Biochemist: Which surface does the binder cover? The target is the endoribonuclease VapD from Alphaproteobacteria: MYAIVFDLDPNSLKEVYPGASWNNAYYEIRSFLAERGFGWQQGSTYFGDDTVDAVSCVLTIQELTDGFEWFAASVRDIRMLRIEENNDLMPAVERASAKRTGKGKA

The starting design is a 75-residue minibinder: SRLARARRIIANGGQKRREIVAKYKRGVEEAKNTDKLSPGMKKWLVELSLRHKAEELESLKIKIAIARELVRQAQ

Structure prediction before any mutation:
């Protein structure tokens, strides 16, 4: 599975984003990436579906950069990650939370 | 169950292999045919895609081998 993760500098984004509500930049990116097979996870983390590969990641980011003039000036870091496994850790949170109430025995 | 999952892996193995091959074939063809990438980027992405294809096929081969052994042990 491929993922795209990025970090925008909020100070740069406020300066270059053309609207008063610069937080809309994140929603514009989310909509753009959703159309191209990238599902929003949390923050600026996106998982590619089965159609996504390394080529489509690169072309998508070039297209994003072309489509949003404020993106290049505001992005500090952007990575394509290859993920072998994605494991849910909520059971560990639930286990630890239960132990605080004294229910962690047997 | 663990055995039921192993049987699904074996049953779907051929289809999964074909899906992996077709996916990376599409990506490599897009990289070669696009006018939006430099020759250096095309070379890098083709090499990366072929490496990723090989890794996914090897991972699938190992999963199928483990699943087959689990089924054999259950007989």
């Amino acid at each position: 599975m491929y993922a795209i993760v990025f970090d925008l500098d909020p100070n740069s984004l406020k300066e270059v984003y053309p609207g008063a509500s610069w937080n809309n930049a994140y929603y514009e990116i989310r909509s753009f990436l959703a159309e191209r097979g990238f599902g929003w996870q949390q923050g600026s983390t996106y998982f590619g579906d089965d159609t996504v590969d390394a080529v489509s990641c690169v072309l998508t980011i070039q297209e994003l950069t072309d489509g949003f003039e404020w993106f290049a000036a505001s992005v500090r870091d952007i990575r394509m990650l290859r993920i072998e496994e994605n494991n849910d850790l909520m059971p560990a949170v639930e286990r630890a939370s239960a132990k605080r109430t004294g229910k962690g025995k047997a | 169950s663990r055995l039921a999952r192993a049987r699904r892996i074996i049953a779907n193995g051929g289809q999964k292999r074909r899906e992996i091959v077709a996916k990376y074939k599409r990506g490599v063809e897009e990289a070669k045919n696009t006018d939006k990438l430099s020759p250096g980027m095309k070379k890098w992405l083709v090499e990366l895609s072929l490496r990723h294809k090989a890794e996914e096929l090897e991972s699938l081969k190992i999963k199928i081998a483990i699943a087959r052994e689990l089924v054999r042990q259950a007989q």

Structural biologist: Its two helices and connecting loop cover a target helix bearing the hydrophobic A54, V55, V58 and L59, the loop around D53, and the strand residues Y2 and R82. The structures and binding outcomes here are all computational estimates, not measurements.

Biochemist: What is the expected binding outcome of T34W, M41R, H52Y and E56Q together?

Structural biologist: Probably greatly diminished binding. The binder's H52 hydrogen-bonds to the target's Y2 and R82, and its E56 forms a salt bridge with that arginine. Disturbing these may be costly, but the variant has no reliable pose to show which mutation matters.

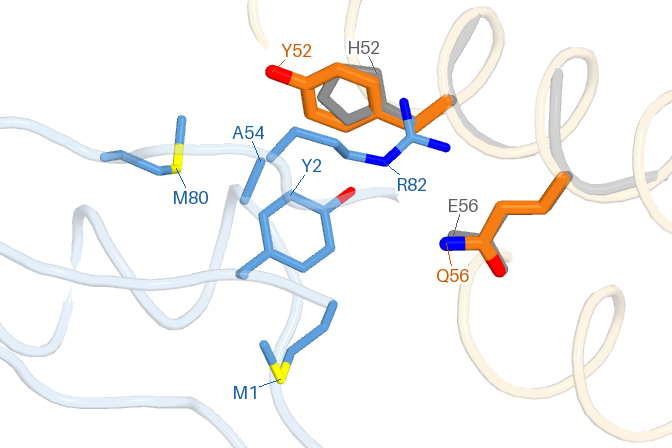
H52Y and E56Q, laid onto the earlier pose near target Y2 and R82, with old side chains gray, new ones orange and target residues blue. Throughout, dashed lines are the polar contacts of just the one model drawn; the text goes by what most predictions agree on, which may be fewer bonds.

Biochemist: Predict the effect of A31M and E55D on complex formation.

Structural biologist: It is predicted to be disfavoured. Binder position 31 still touches the target's V55, and position 55 still pairs with its R82. However, the binder loses hydrogen bonds from K23 and H52 and the E56 salt bridge, suggesting that the altered side-chain lengths shift the fit.

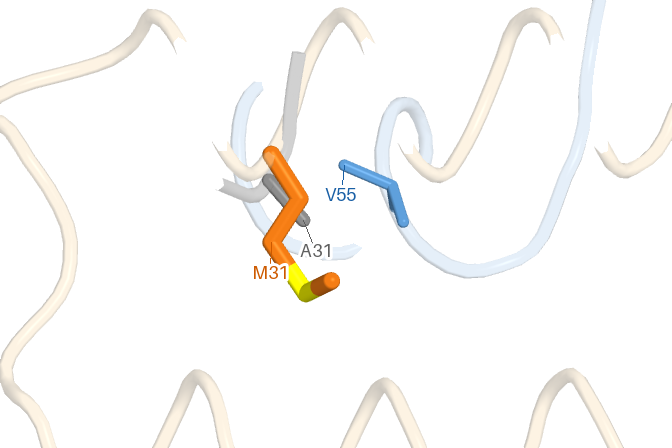
A31M beside target V55.

Biochemist: Is binding impaired by K23L, G27D, L48Y and E56D?

Structural biologist: Yes, severely in the prediction, with no dependable pose. Leucine cannot reproduce the hydrogen bond from binder K23 to the backbone of target V52. G27D also puts an acid near the target's D53, where repulsion is plausible.

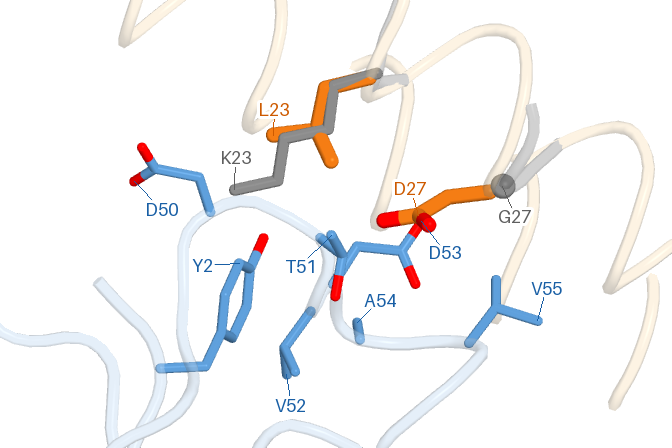
K23L and G27D, laid onto the earlier pose near target V52, D53 and V55.

Biochemist: Could E30M, K36Y, L45I and H52R weaken the interaction?

Structural biologist: Yes, they are predicted to weaken it greatly, and the binder's placement becomes uncertain. H52R brings positive charge toward the target's R82, while L45I reshapes a side chain nestled against the target's A54, V55 and V58. Either could contribute.

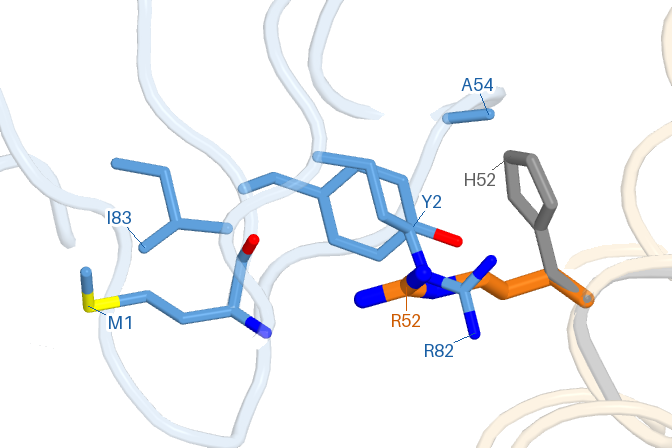
H52R, laid onto the earlier pose near target Y2 and R82.

Biochemist: Do S49N, H52D, K53Q and I66E weaken or strengthen binding?

Structural biologist: They strengthen predicted binding. The binder's D52 keeps the hydrogen bond to target Y2 and adds a salt bridge to R82, although binder E56 loses its own. Position 49, which only grazed target V55 as serine, now hydrogen-bonds to target D53. Binder positions 53 and 66 make no lasting contact, so the other mutations seem likelier contributors, though none is isolated. All four carry forward in the best design so far.

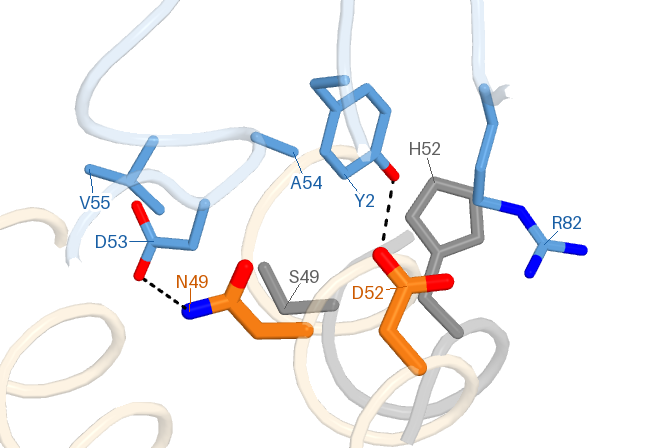
H52D and S49N with target Y2, D53 and R82.

Biochemist: What should we expect from adding K23V, E30K, L45M and E55L?

Structural biologist: Much weaker predicted binding. Binder position 23 trades hydrogen bonds to the backbone of target D50 and V52 for contact with T51. The binder's L55 touches target R82 but cannot form a salt bridge, and its K30 largely lets go of target L59. Binder M45 keeps leucine's partners, so the polar losses look more suspect.

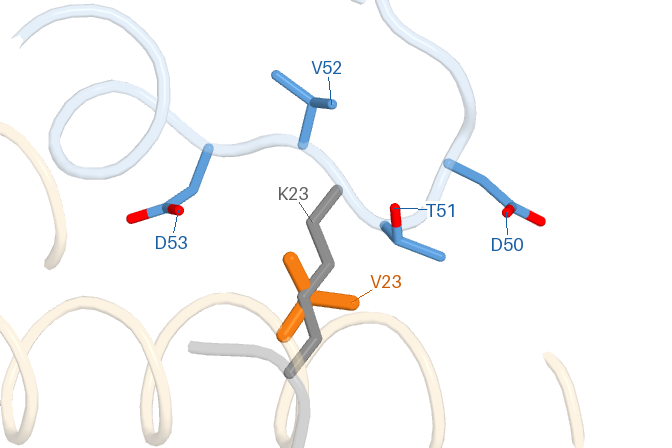
K23V beside the target loop from D50 to D53.

Biochemist: How would K23F with E30R affect complex formation?

Structural biologist: It is predicted to be disfavoured. The binder's F23 lies against target T51, V52 and D53 without lysine's hydrogen bonds, and its R30 forms a salt bridge with D53. Meanwhile, binder Y24, W44 and N49 lose packing contacts, which may outweigh that gain.

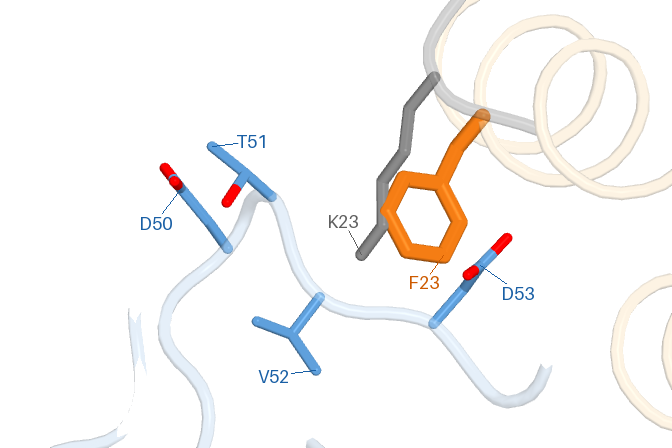
K23F with target T51, V52 and D53.

Biochemist: Is binding impaired by K23F with E30H?

Structural biologist: Not at all; it is predicted to be enhanced. The binder's F23 now rests against target Y2, V52 and D53. Position 30 leaves target L59 to hydrogen-bond with D53 and nestle against V55 and S56, and binder S59 gains a hydrogen bond to target E84. Only position 30 differs from the previous variant, so histidine is preferred to arginine, perhaps because its compact ring bonds and packs at once. Both mutations join the best design so far.

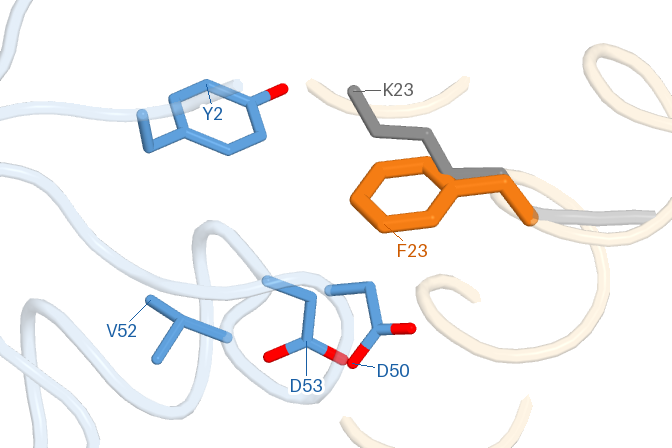
K23F near target Y2, V52 and D53, with the old binder laid onto the new pose.

Biochemist: Could Y24M and H30K weaken the interaction?

Structural biologist: Yes, it is expected to weaken. The binder's K30 forms a salt bridge with target D53 but lacks histidine's packing. Position 24 loses its glancing contact with target Y2 and R82, and binder F23 slips off Y2.

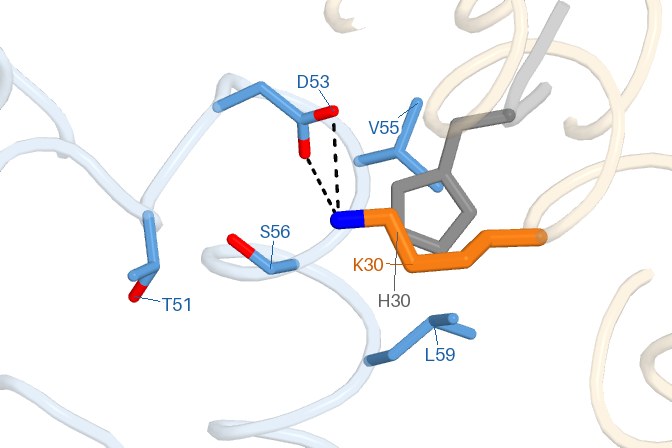
H30K with target D53, V55 and S56.

Biochemist: Does H30K paired with T34N weaken or strengthen binding?

Structural biologist: It sharply weakens predicted binding. The lysine pairs with target D53 and touches V55 but not S56, while binder N34 sits more firmly against target L59 than threonine does. Losing the histidine ring may matter, but the contacts don't explain so large a drop.

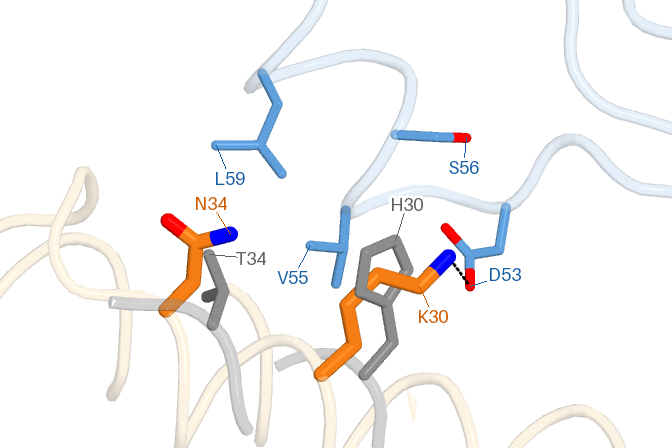
H30K and T34N with target D53, V55 and L59.

Biochemist: What is the expected outcome of H30W and L45F?

Structural biologist: Probably far poorer binding, and no trustworthy pose emerges. The binder's H30 and L45 both sit against target V55, so larger rings may crowd that helix.

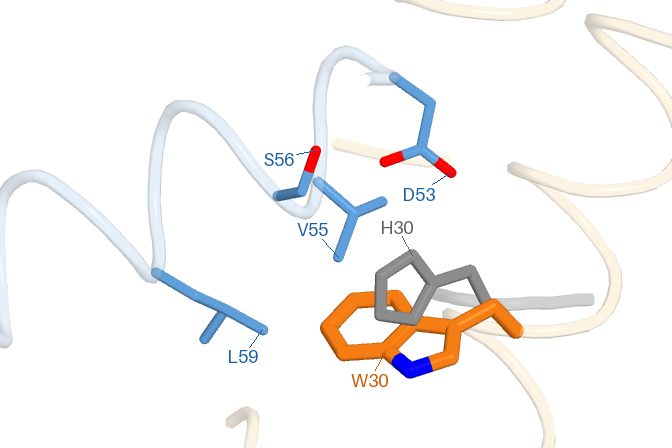
H30W, laid onto the earlier pose near target D53, V55 and S56.

Biochemist: Predict what A31Q and M41F do to complex formation.

Structural biologist: It is predicted to be strongly disfavoured. The binder's A31 and M41 only brush target V55 and V58, respectively. There may be little room for bulkier or stiffer replacements, though without a settled pose that remains a guess.

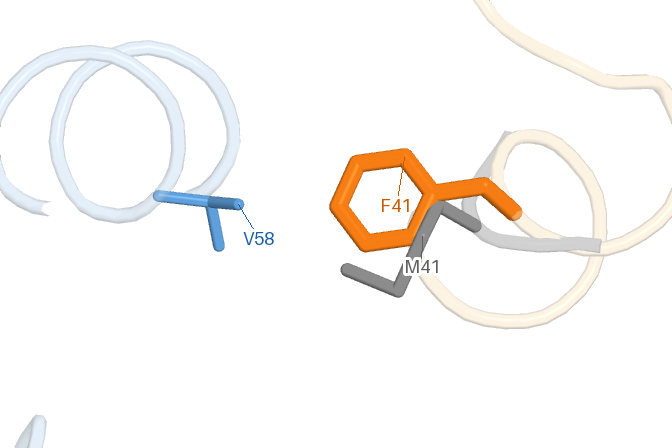
M41F, laid onto the earlier pose near target V58.

Biochemist: Is binding impaired by Y24N and W44Y?

Structural biologist: Yes, the predicted impairment is large. Binder position 24 still skims target R82 but no longer Y2, position 44 loses its light touch on target V58, and binder L45 comes off target A54. These small changes hardly explain the result; the original rings might help support the binder's own fold.

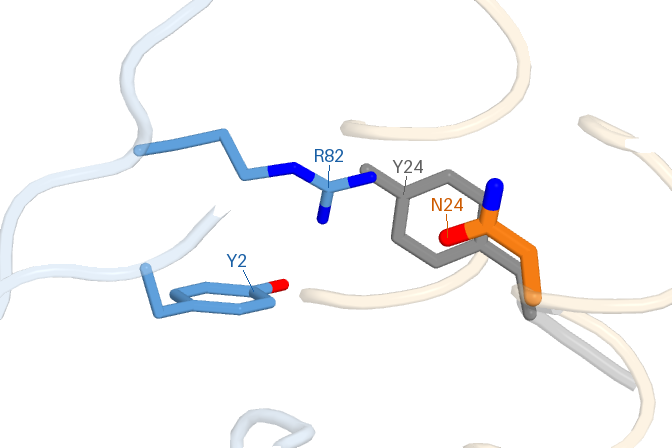
Y24N with target Y2 and R82.

Biochemist: Could G14P, H30R, D52Q and A54K weaken the interaction?

Structural biologist: Yes, greatly, as modelled. The binder's Q52 still hydrogen-bonds to target Y2, but binder positions 52 and 55 both lose their salt bridges to target R82. Arginine at 30 pairs with target D53 while giving up S56. Binder positions 14 and 54 stay off the interface, although proline could disrupt the first helix.

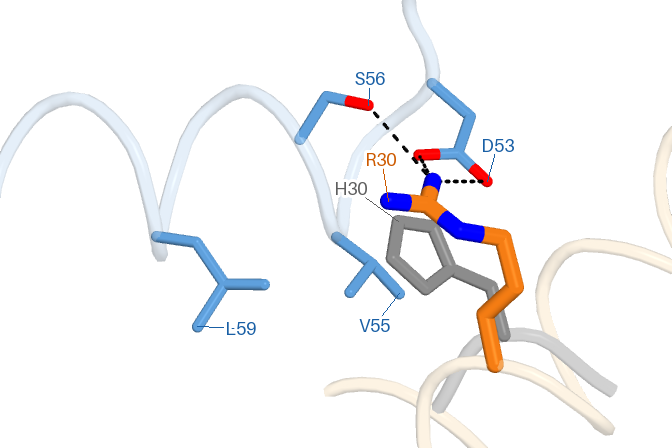
H30R with target D53, V55 and S56.

Biochemist: Do A31L and K63E weaken or strengthen binding?

Structural biologist: They weaken computed binding considerably. The binder's K63 forms salt bridges with target E84 and E85, which glutamate loses and would tend to repel. Binder L31 gains packing against target V55, but its neighbour H30 loses hold of target D53.

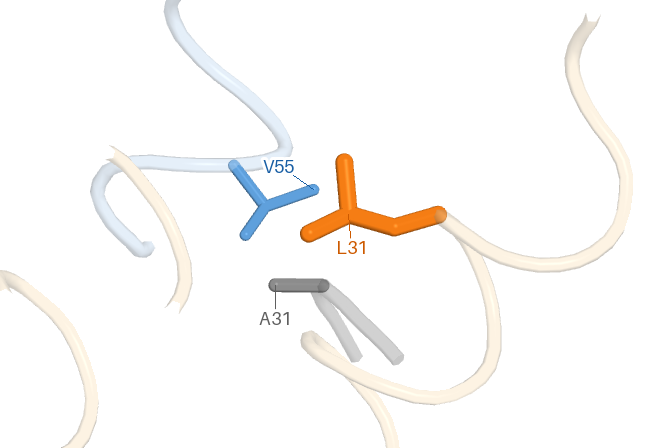
A31L beside target V55.

Biochemist: What outcome is expected for T34D and S59A?

Structural biologist: Binding is expected to fall steeply. Alanine removes the hydrogen bond from binder S59 to target E84. Binder position 34 goes from a faint contact to pressing a charge against the target's hydrophobic L59. Either could be responsible.

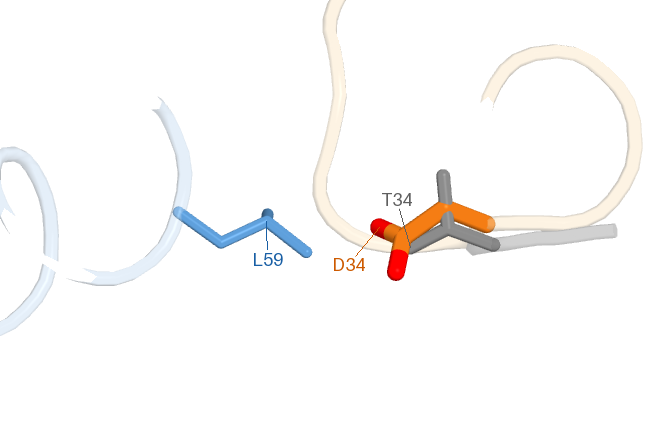
T34D beside target L59.

Biochemist: Which design is best overall?

Structural biologist: The one carrying K23F, E30H, S49N, H52D, K53Q and I66E. It is predicted to bind far better than the start, with a confidently modelled interface. Its sequence is: SRLARARRIIANGGQKRREIVAFYKRGVEHAKNTDKLSPGMKKWLVELNLRDQAEELESLKIKIAEARELVRQAQ

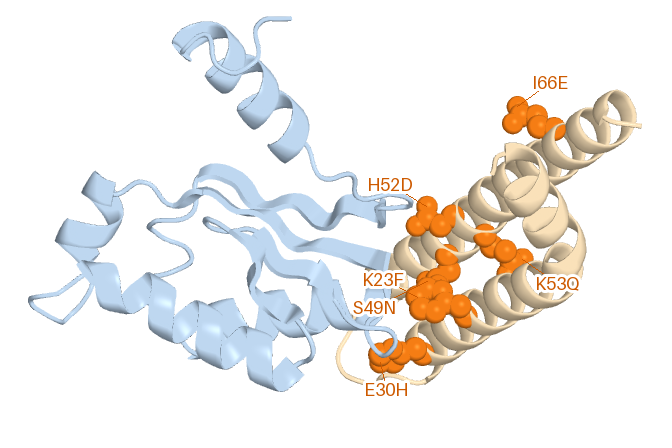
The final complex, with the target pale blue, the binder pale orange and side chains that differ from the start as orange spheres.

Biochemist: So what does this target want from a binder?

Structural biologist: The predictions favour a hydrophobic patch bordered by matched polar groups. Binder L37 and L45 cover the target helix, F23 lays a ring against the target's Y2 and nearby loop, and H30 combines packing with a hydrogen bond to target D53. Acids at binder positions 52 and 55 meet target R82, while a hydroxyl at 59 reaches target E84 and a positive charge at 63 meets both E84 and E85.

They disfavour variants that remove those charges or that hydroxyl, replace the binder's H30 with lysine, arginine or tryptophan, enlarge its A31, or replace its Y24, T34 or L45. Since those mutations mostly come with others, each is a caution rather than a rule. A new salt bridge alone is no guarantee: beside target D53, the predictions prefer a close-fitting histidine to a long, charged side chain.